The binder covers a helical stretch of the eukaryotic small ribosomal subunit protein uS15, where hydrophobic side chains lie among lysines and arginines. The starting design is a helical minibinder of 85 residues. All structures and binding changes described here come from a computer model, not from the lab.

Target sequence: MKRFLNPRWLKLASDDVKEQIFKLAKKGLTPSQIGVILRDSHGVAQVRFVTGNKILRILKTKGLAPDLPEDLYHLIKKAVAVRKHLERNRKDKDAKFRLILTESRIHRLARYYKTRRVLAPNWK

Starting binder sequence: QRFMSDMEAWDKYFNQITAAIESENPIKKIKEIIEETKDYLEDVEEALENADDDDDDEKERLELAIEDLEDMLELAKKALEIEKQ

Backbone model:
Amino acid sequence: MKRFLNPRWLKLASDDVKEQIFKLAKKGLTPSQIGVILRDSHGVAQVRFVTGNKILRILKTKGLAPDLPEDLYHLIKKAVAVRKHLERNRKDKDAKFRLILTESRIHRLARYYKTRRVLAPNWK
Amino acid sequence: QRFMSDMEAWDKYFNQITAAIESENPIKKIKEIIEETKDYLEDVEEALENADDDDDDEKERLELAIEDLEDMLELAKKALEIEKQ
Repeated sequence: MKRFLNPRWLKLASDDVKEQIFKLAKKGLTPSQIGVILRDSHGVAQVRFVTGNKILRILKTKGLAPDLPEDLYHLIKKAVAVRKHLERNRKDKDAKFRLILTESRIHRLARYYKTRRVLAPNWK
Repeated sequence: QRFMSDMEAWDKYFNQITAAIESENPIKKIKEIIEETKDYLEDVEEALENADDDDDDEKERLELAIEDLEDMLELAKKALEIEKQ
């Protein structure tokens, strides 16, 4: 009689998944990118169900977590890109508006994260 | 609930500025938004001055609202400066 095993161990054991997460983080990949790679390349649909923890929490145990929340980081990258565009296209009013709106969103989101103590109170 | 109200207020303000920028007379619309924001800021500042000295929670709430309104006003003024160029 064949005992039926959980299909997830056929792909990766929990420790193997964690090791892959650490390797990818050391390469500089974000938690979102790591999740996509694990899903696409290793068949791990949701890391939480295999390991019992979210990718970000797993990274925090080894000190590999990003310094900034991912959404705040994305907004900052967007603002930098718009600023670089404006250096070449100084008369682009639409880009100027896009910049001031993006910067206001960054300021508001940073204040939210300071209230939640995800960011230091003096973070700029 | 307070966090939902704050988020809704900022979303409404962003939408007002965007709509003003896309309007037939952006300078007029942005100036109207600035005046409305200034009027509300004056009301909140007066409320803070009249707040009970012992009501620290109300005073903190009003100070946070002043900070939000000052940031909103600065956004609208920056949008106006861009339109005048």

The binder's first and third helices face the target, along a surface running from target Lys93 past Phe97, Ile100 and Leu101 to Arg108 and Arg111. Each design is compared with its parent, the best design so far. The substitutions are always in the binder.

What happens with glutamate in place of Asp71, tyrosine in place of Ile82 and proline in place of Gln85? Predicted affinity falls sharply. In the parent, Asp71 bonds to target His107 and Arg111, Ile82 rests against target Lys93, Lys96, Phe97 and Ile100, and Gln85 hydrogen-bonds to target Lys96. The model cannot place the new design reliably, and any of the three changes could be responsible.

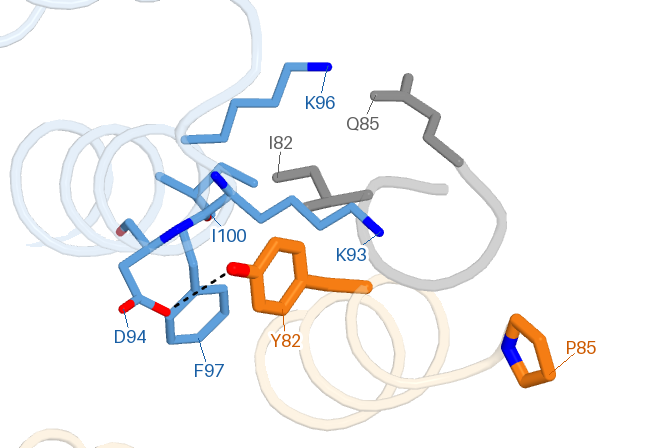
Tyrosine in place of Ile82 and proline in place of Gln85 near target Lys93, Lys96, Phe97 and Ile100, with old side chains gray, new ones orange and target residues blue. Here and below, any dashes link polar atoms that lie close in one sampled model; the text counts only contacts that most of the models share.

How about histidine in place of Phe14 and lysine in place of Leu75? This design is far less likely to bind, by the model, and has no dependable pose. Both original side chains lie against target Leu101 and Ser104, with Phe14 also reaching Arg105 and Leu75 reaching Ile100. Polar replacements probably suit this largely greasy patch poorly.

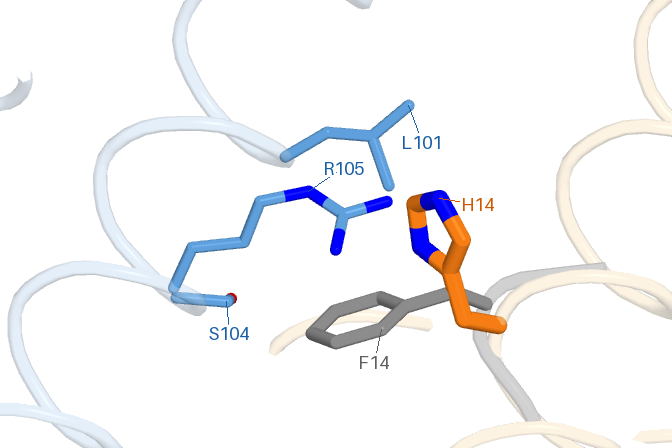
Histidine in place of Phe14, laid onto the parent's pose, with target Leu101, Ser104 and Arg105.

What follows from glutamate in place of Asp6, leucine in place of Phe14 and threonine in place of Ile82? The combination is predicted to be very damaging, and its docking is uncertain. Asp6 only grazes target Arg108, so the likelier causes are the loss of an aromatic ring over target Leu101 and a smaller, more polar residue beside target Phe97.

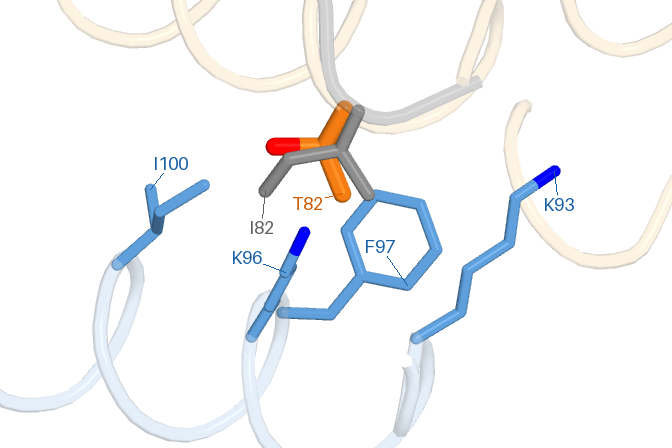
Threonine in place of Ile82, with target Lys93, Lys96, Phe97 and Ile100.

What does alanine in place of Glu83 do? Predicted affinity rises, and this design becomes the parent. The backbone hydrogen bond to target Lys93 survives, while contact with target Phe97 is lost here and at binder Ala79, and binder Ile82 leaves Lys93. Lost contacts do not explain a gain, though removing a charge from beside the Phe97 ring may help.

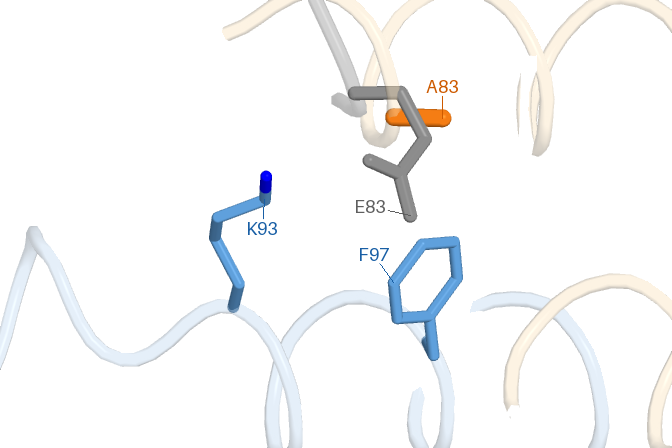
Alanine in place of Glu83, with target Lys93 and Phe97.

And isoleucine in place of Ala83? The model finds this design less likely to bind. Isoleucine reaches target Phe97, and binder Ile82 regains target Lys93, but the backbone hydrogen bond to Lys93 disappears. A branched side chain may shift the end of the helix, costing more than the added packing returns.

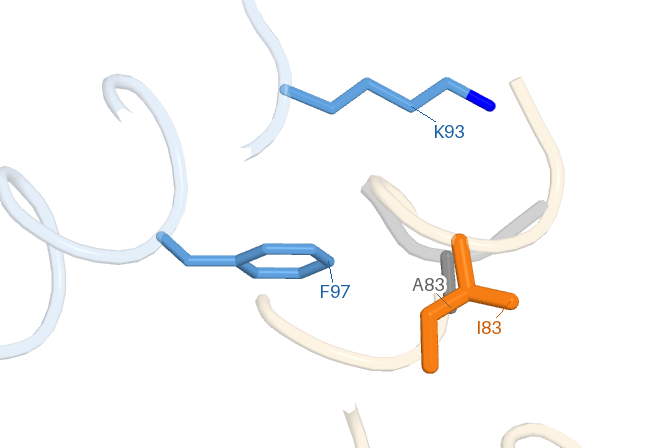
Isoleucine in place of Ala83, with target Lys93 and Phe97.

How does the parent respond to valine in place of Met7, valine in place of Ile21 and glutamate in place of Ala79? Its predicted affinity falls steeply, and no trustworthy pose emerges. Met7 had rested on target Arg108 and Ile21 on target Phe97, with Ala79 just brushing Phe97 and Ile100. Shortening two hydrophobic side chains and adding a charge beside that patch could each contribute.

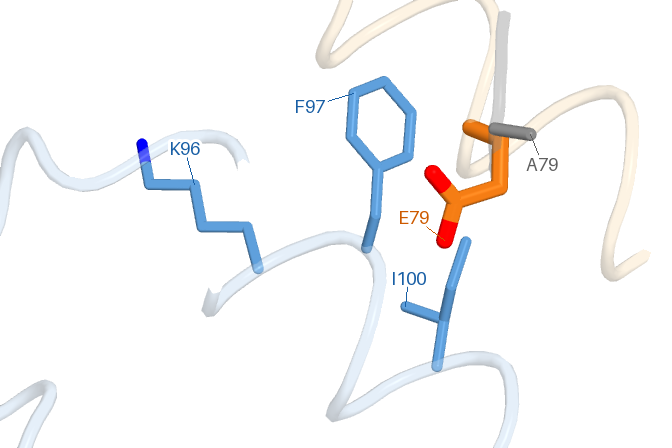
Glutamate in place of Ala79, laid onto the parent's pose, with target Lys96, Phe97 and Ile100.

What of tyrosine in place of Phe14, glutamate in place of Leu75 and aspartate in place of Ala83? Together they are predicted to be severely damaging, leaving the binder's position unresolved. Phe14's ring gains only a hydroxyl, whereas Leu75's hydrophobic contact with target Ile100 and Leu101 is traded for a charge. That makes position 75 a plausible cause, although aspartate near target Phe97 may also hurt.

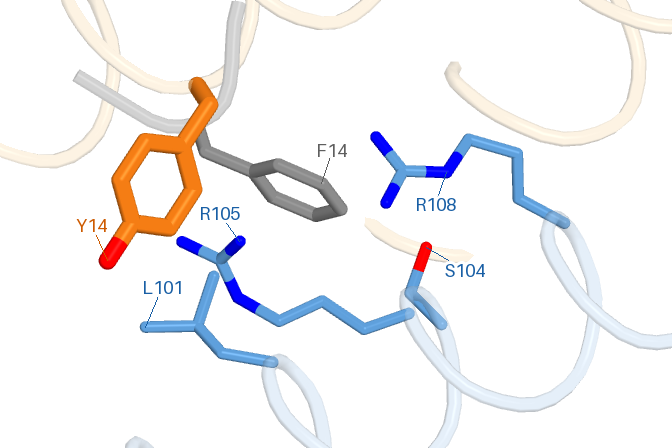
Tyrosine in place of Phe14, laid onto the parent's pose, with target Leu101, Ser104, Arg105 and Arg108.

Does alanine in place of Leu64 matter? It is predicted to be tolerated, with about the same result as the parent, which stays. Both side chains merely skim target Arg111, so there is little to lose.

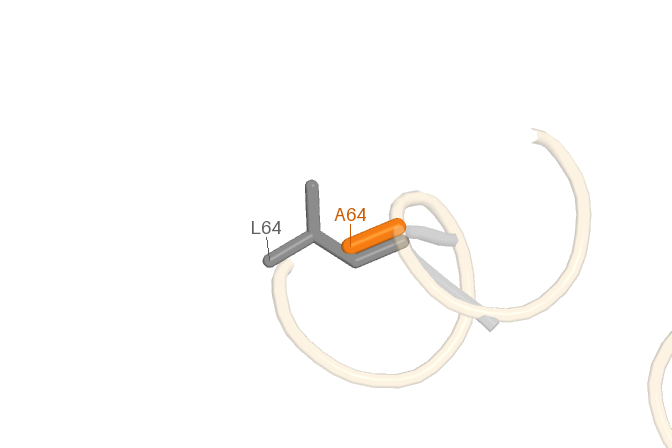
Alanine in place of Leu64, with no target residue close enough to draw.

What about isoleucine in place of Leu64? Predicted affinity again holds about level, and the parent is kept. Even the faint contact with target Arg111 fades, suggesting that this position contributes little to the interface.

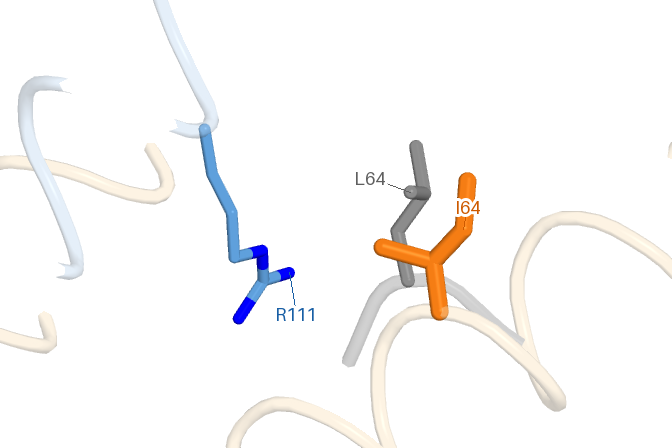
Isoleucine in place of Leu64, with target Arg111.

What comes of glutamate in place of Ile21 and valine in place of Ala83? The design is much less likely to bind, by the model. Glu21 still lies on target Phe97 but brings its negative charge close to target Asp94, while Val83 loses the backbone hydrogen bond to target Lys93. Binder Ile17 takes up contact with Phe97 as Ile82 gives it up. Charge repulsion and a disturbed helix end may both count.

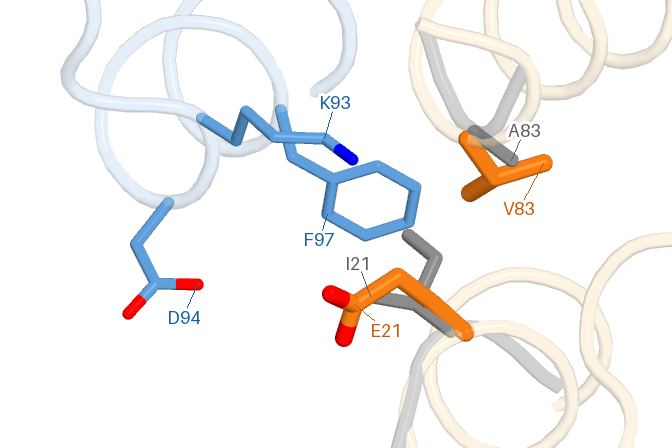
Glutamate in place of Ile21 and valine in place of Ala83, with target Lys93, Asp94 and Phe97.

How do glutamate in place of Leu75 and valine in place of Ile82 fare? Predicted affinity falls a long way, with no reliable complex. Both original residues press on target Ile100. Valine trims that hydrophobic cover, and glutamate would probably have to shed water there without a charged partner to compensate.

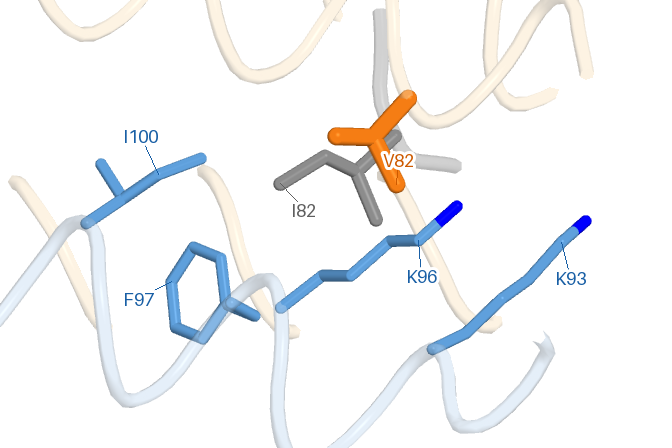
Valine in place of Ile82, with target Lys93, Lys96, Phe97 and Ile100.

What is the effect of tyrosine in place of Ile82 and proline in place of Ala83? The pair is predicted to be highly damaging, and the model settles on no pose. Tyrosine may be too bulky for Ile82's seat among target Lys96, Phe97 and Ile100. Proline, which lacks a backbone NH, could distort the helix where it bonds to target Lys93.

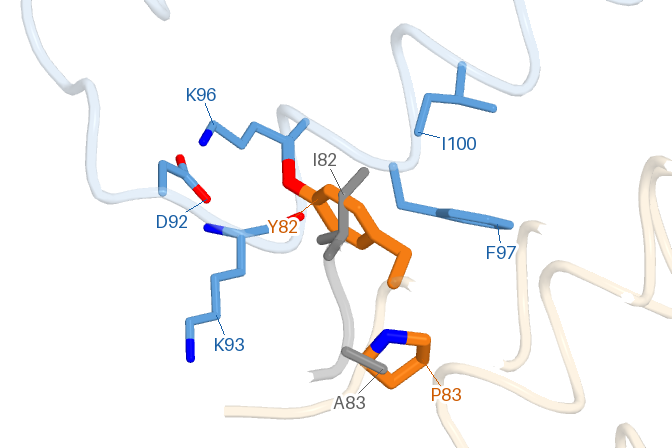
Tyrosine in place of Ile82 and proline in place of Ala83, with target Lys93, Lys96, Phe97 and Ile100.

What happens with tyrosine in place of both Trp10 and Phe14? This design is more likely to bind, by the model, and takes over as parent. Tyr10 keeps tryptophan's contact with target Arg108 and adds hydrogen bonds to the side chain and backbone of target Ser104. Tyr14 stays on target Leu101 and Arg105 but leaves Ser104, and binder Asp68 gains packing and a salt bridge with Arg108. The new polar bonds plausibly account for the gain.

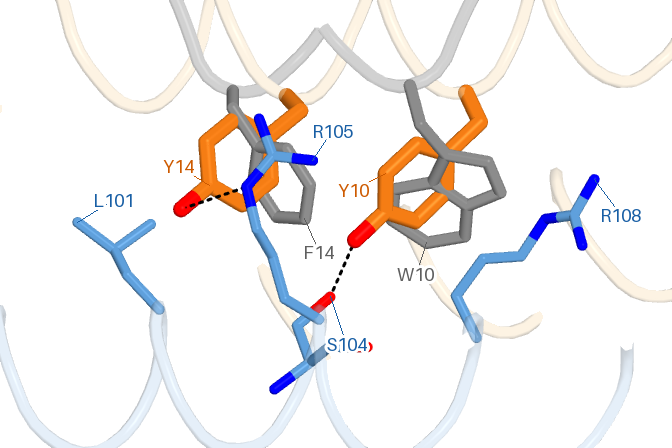
Tyrosine in place of Trp10 and Phe14, with target Leu101, Ser104, Arg105 and Arg108.

How about glutamate in place of Asp6, asparagine in place of Thr18 and serine in place of Ala83? Predicted affinity falls heavily. Glu6 loses the salt bridge that Asp6 makes with target Arg108 in this parent. Asn18, like threonine, scarcely meets target Leu101, and Ser83 makes a backbone hydrogen bond to target Lys93, which Ala83 here only brushes. These contacts do not readily explain so large a drop.

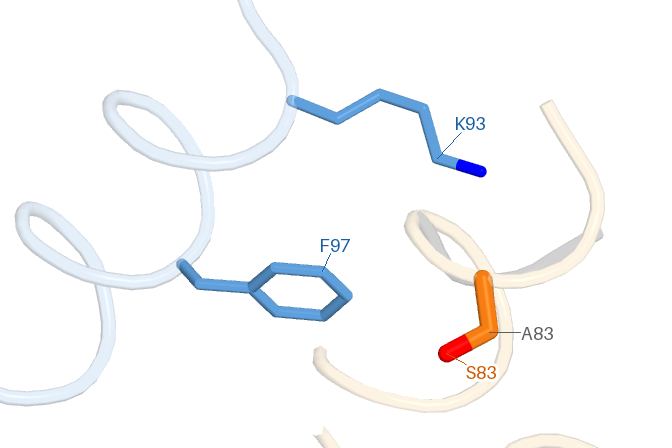
Serine in place of Ala83, with target Lys93 and Phe97.

What does phenylalanine in place of Tyr14 change? The substitution is predicted to be tolerated, with little difference either way, so the parent keeps tyrosine. Either ring covers target Leu101 and Arg105. Elsewhere, binder Ile21 gains contact with Leu101 and binder Glu67 stops packing against target Arg111. Since the hydroxyl at 14 seems dispensable, the earlier gain points to Tyr10.

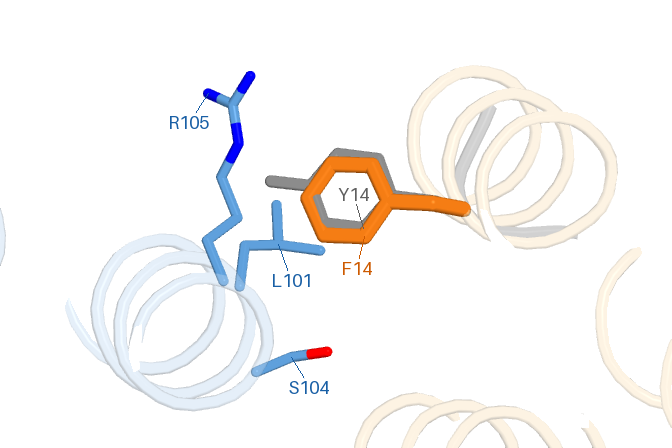
Phenylalanine in place of Tyr14, with target Leu101, Ser104 and Arg105.

And leucine in place of Ile21? The design becomes far less likely to bind, by the model, which can no longer dock it with confidence. Ile21 sits against target Phe97, and leucine has the same size and hydrophobicity but branches farther from the backbone. Shape therefore seems to matter, either against Phe97 or within the binder's own fold.

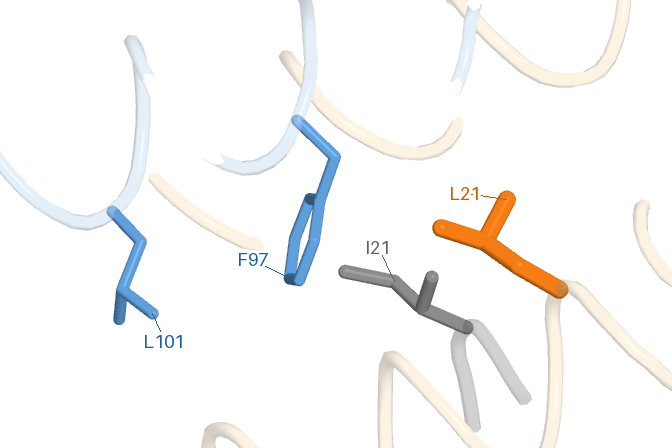
Leucine in place of Ile21, with target Phe97 and Leu101.

What results from methionine in place of Tyr10 and phenylalanine in place of Leu75? Predicted affinity falls. Met10 still lies on target Arg108 but cannot reproduce tyrosine's hydrogen bonds to target Ser104. Phe75 keeps target Ile100 and Leu101 while exchanging Ser104 for Phe97. Binder Tyr14 now bonds to Ser104, and binder Phe3 reaches target Leu109 and Tyr112, but binder Asp6, Glu67 and Asp68 each lose a contact with Arg108 or Arg111. The rearrangement apparently costs more than it brings.

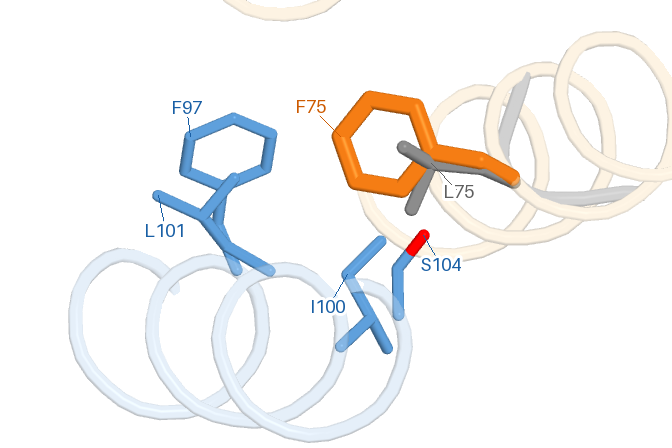
Phenylalanine in place of Leu75, with target Phe97, Ile100, Leu101 and Ser104.

How does a design fare with phenylalanine in place of Tyr14, isoleucine in place of Thr37 and alanine in place of Leu64? The set is predicted to be advantageous and is carried forward. Phe14 keeps target Leu101 and Arg105, while positions 37 and 64 have no lasting contact with the target. Binder Met7 gains packing on target Arg108 and Ile21 on Leu101, though Asp6 loses its salt bridge to Arg108. Phe14 and Ala64 were each neutral alone, but Ile37, on the second helix, was never isolated, so the source of the gain is unclear.

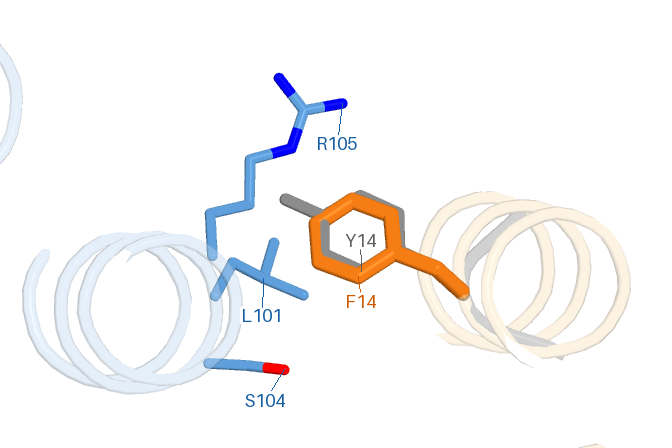
Phenylalanine in place of Tyr14, with target Leu101, Ser104 and Arg105.

This design is the best overall, with a confidently modelled interface and a predicted affinity far above the start. It carries tyrosine in place of Trp10, isoleucine in place of Thr37, alanine in place of Leu64 and alanine in place of Glu83.

Final binder sequence: QRFMSDMEAYDKYFNQITAAIESENPIKKIKEIIEEIKDYLEDVEEALENADDDDDDEKERLEAAIEDLEDMLELAKKALEIAKQ

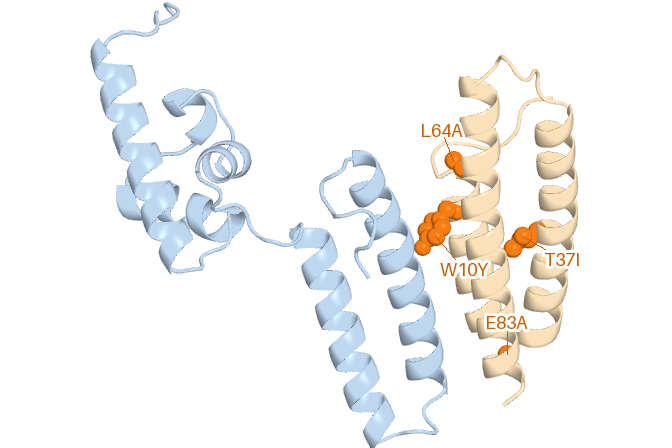
The whole final complex, with the target pale blue, the binder pale orange and the side chains that differ from the start as orange spheres.

The predictions favor a binder that covers target Phe97, Ile100 and Leu101 with closely fitting hydrophobic side chains: isoleucine at binder positions 21 and 82, leucine at 75, and phenylalanine or tyrosine at 14. They favor tyrosine at 10, which lies on target Arg108 while hydrogen-bonding to Ser104, and alanine at 83, where the backbone meets target Lys93. Binder Glu67, Asp68 and Asp71 supply negative charge for target Arg108 and Arg111, though none was tested alone, and position 64 has some freedom. The modelled results argue against charges on the hydrophobic patch, an acidic residue near target Asp94, branched side chains at 83, and even a subtle change of shape at 21.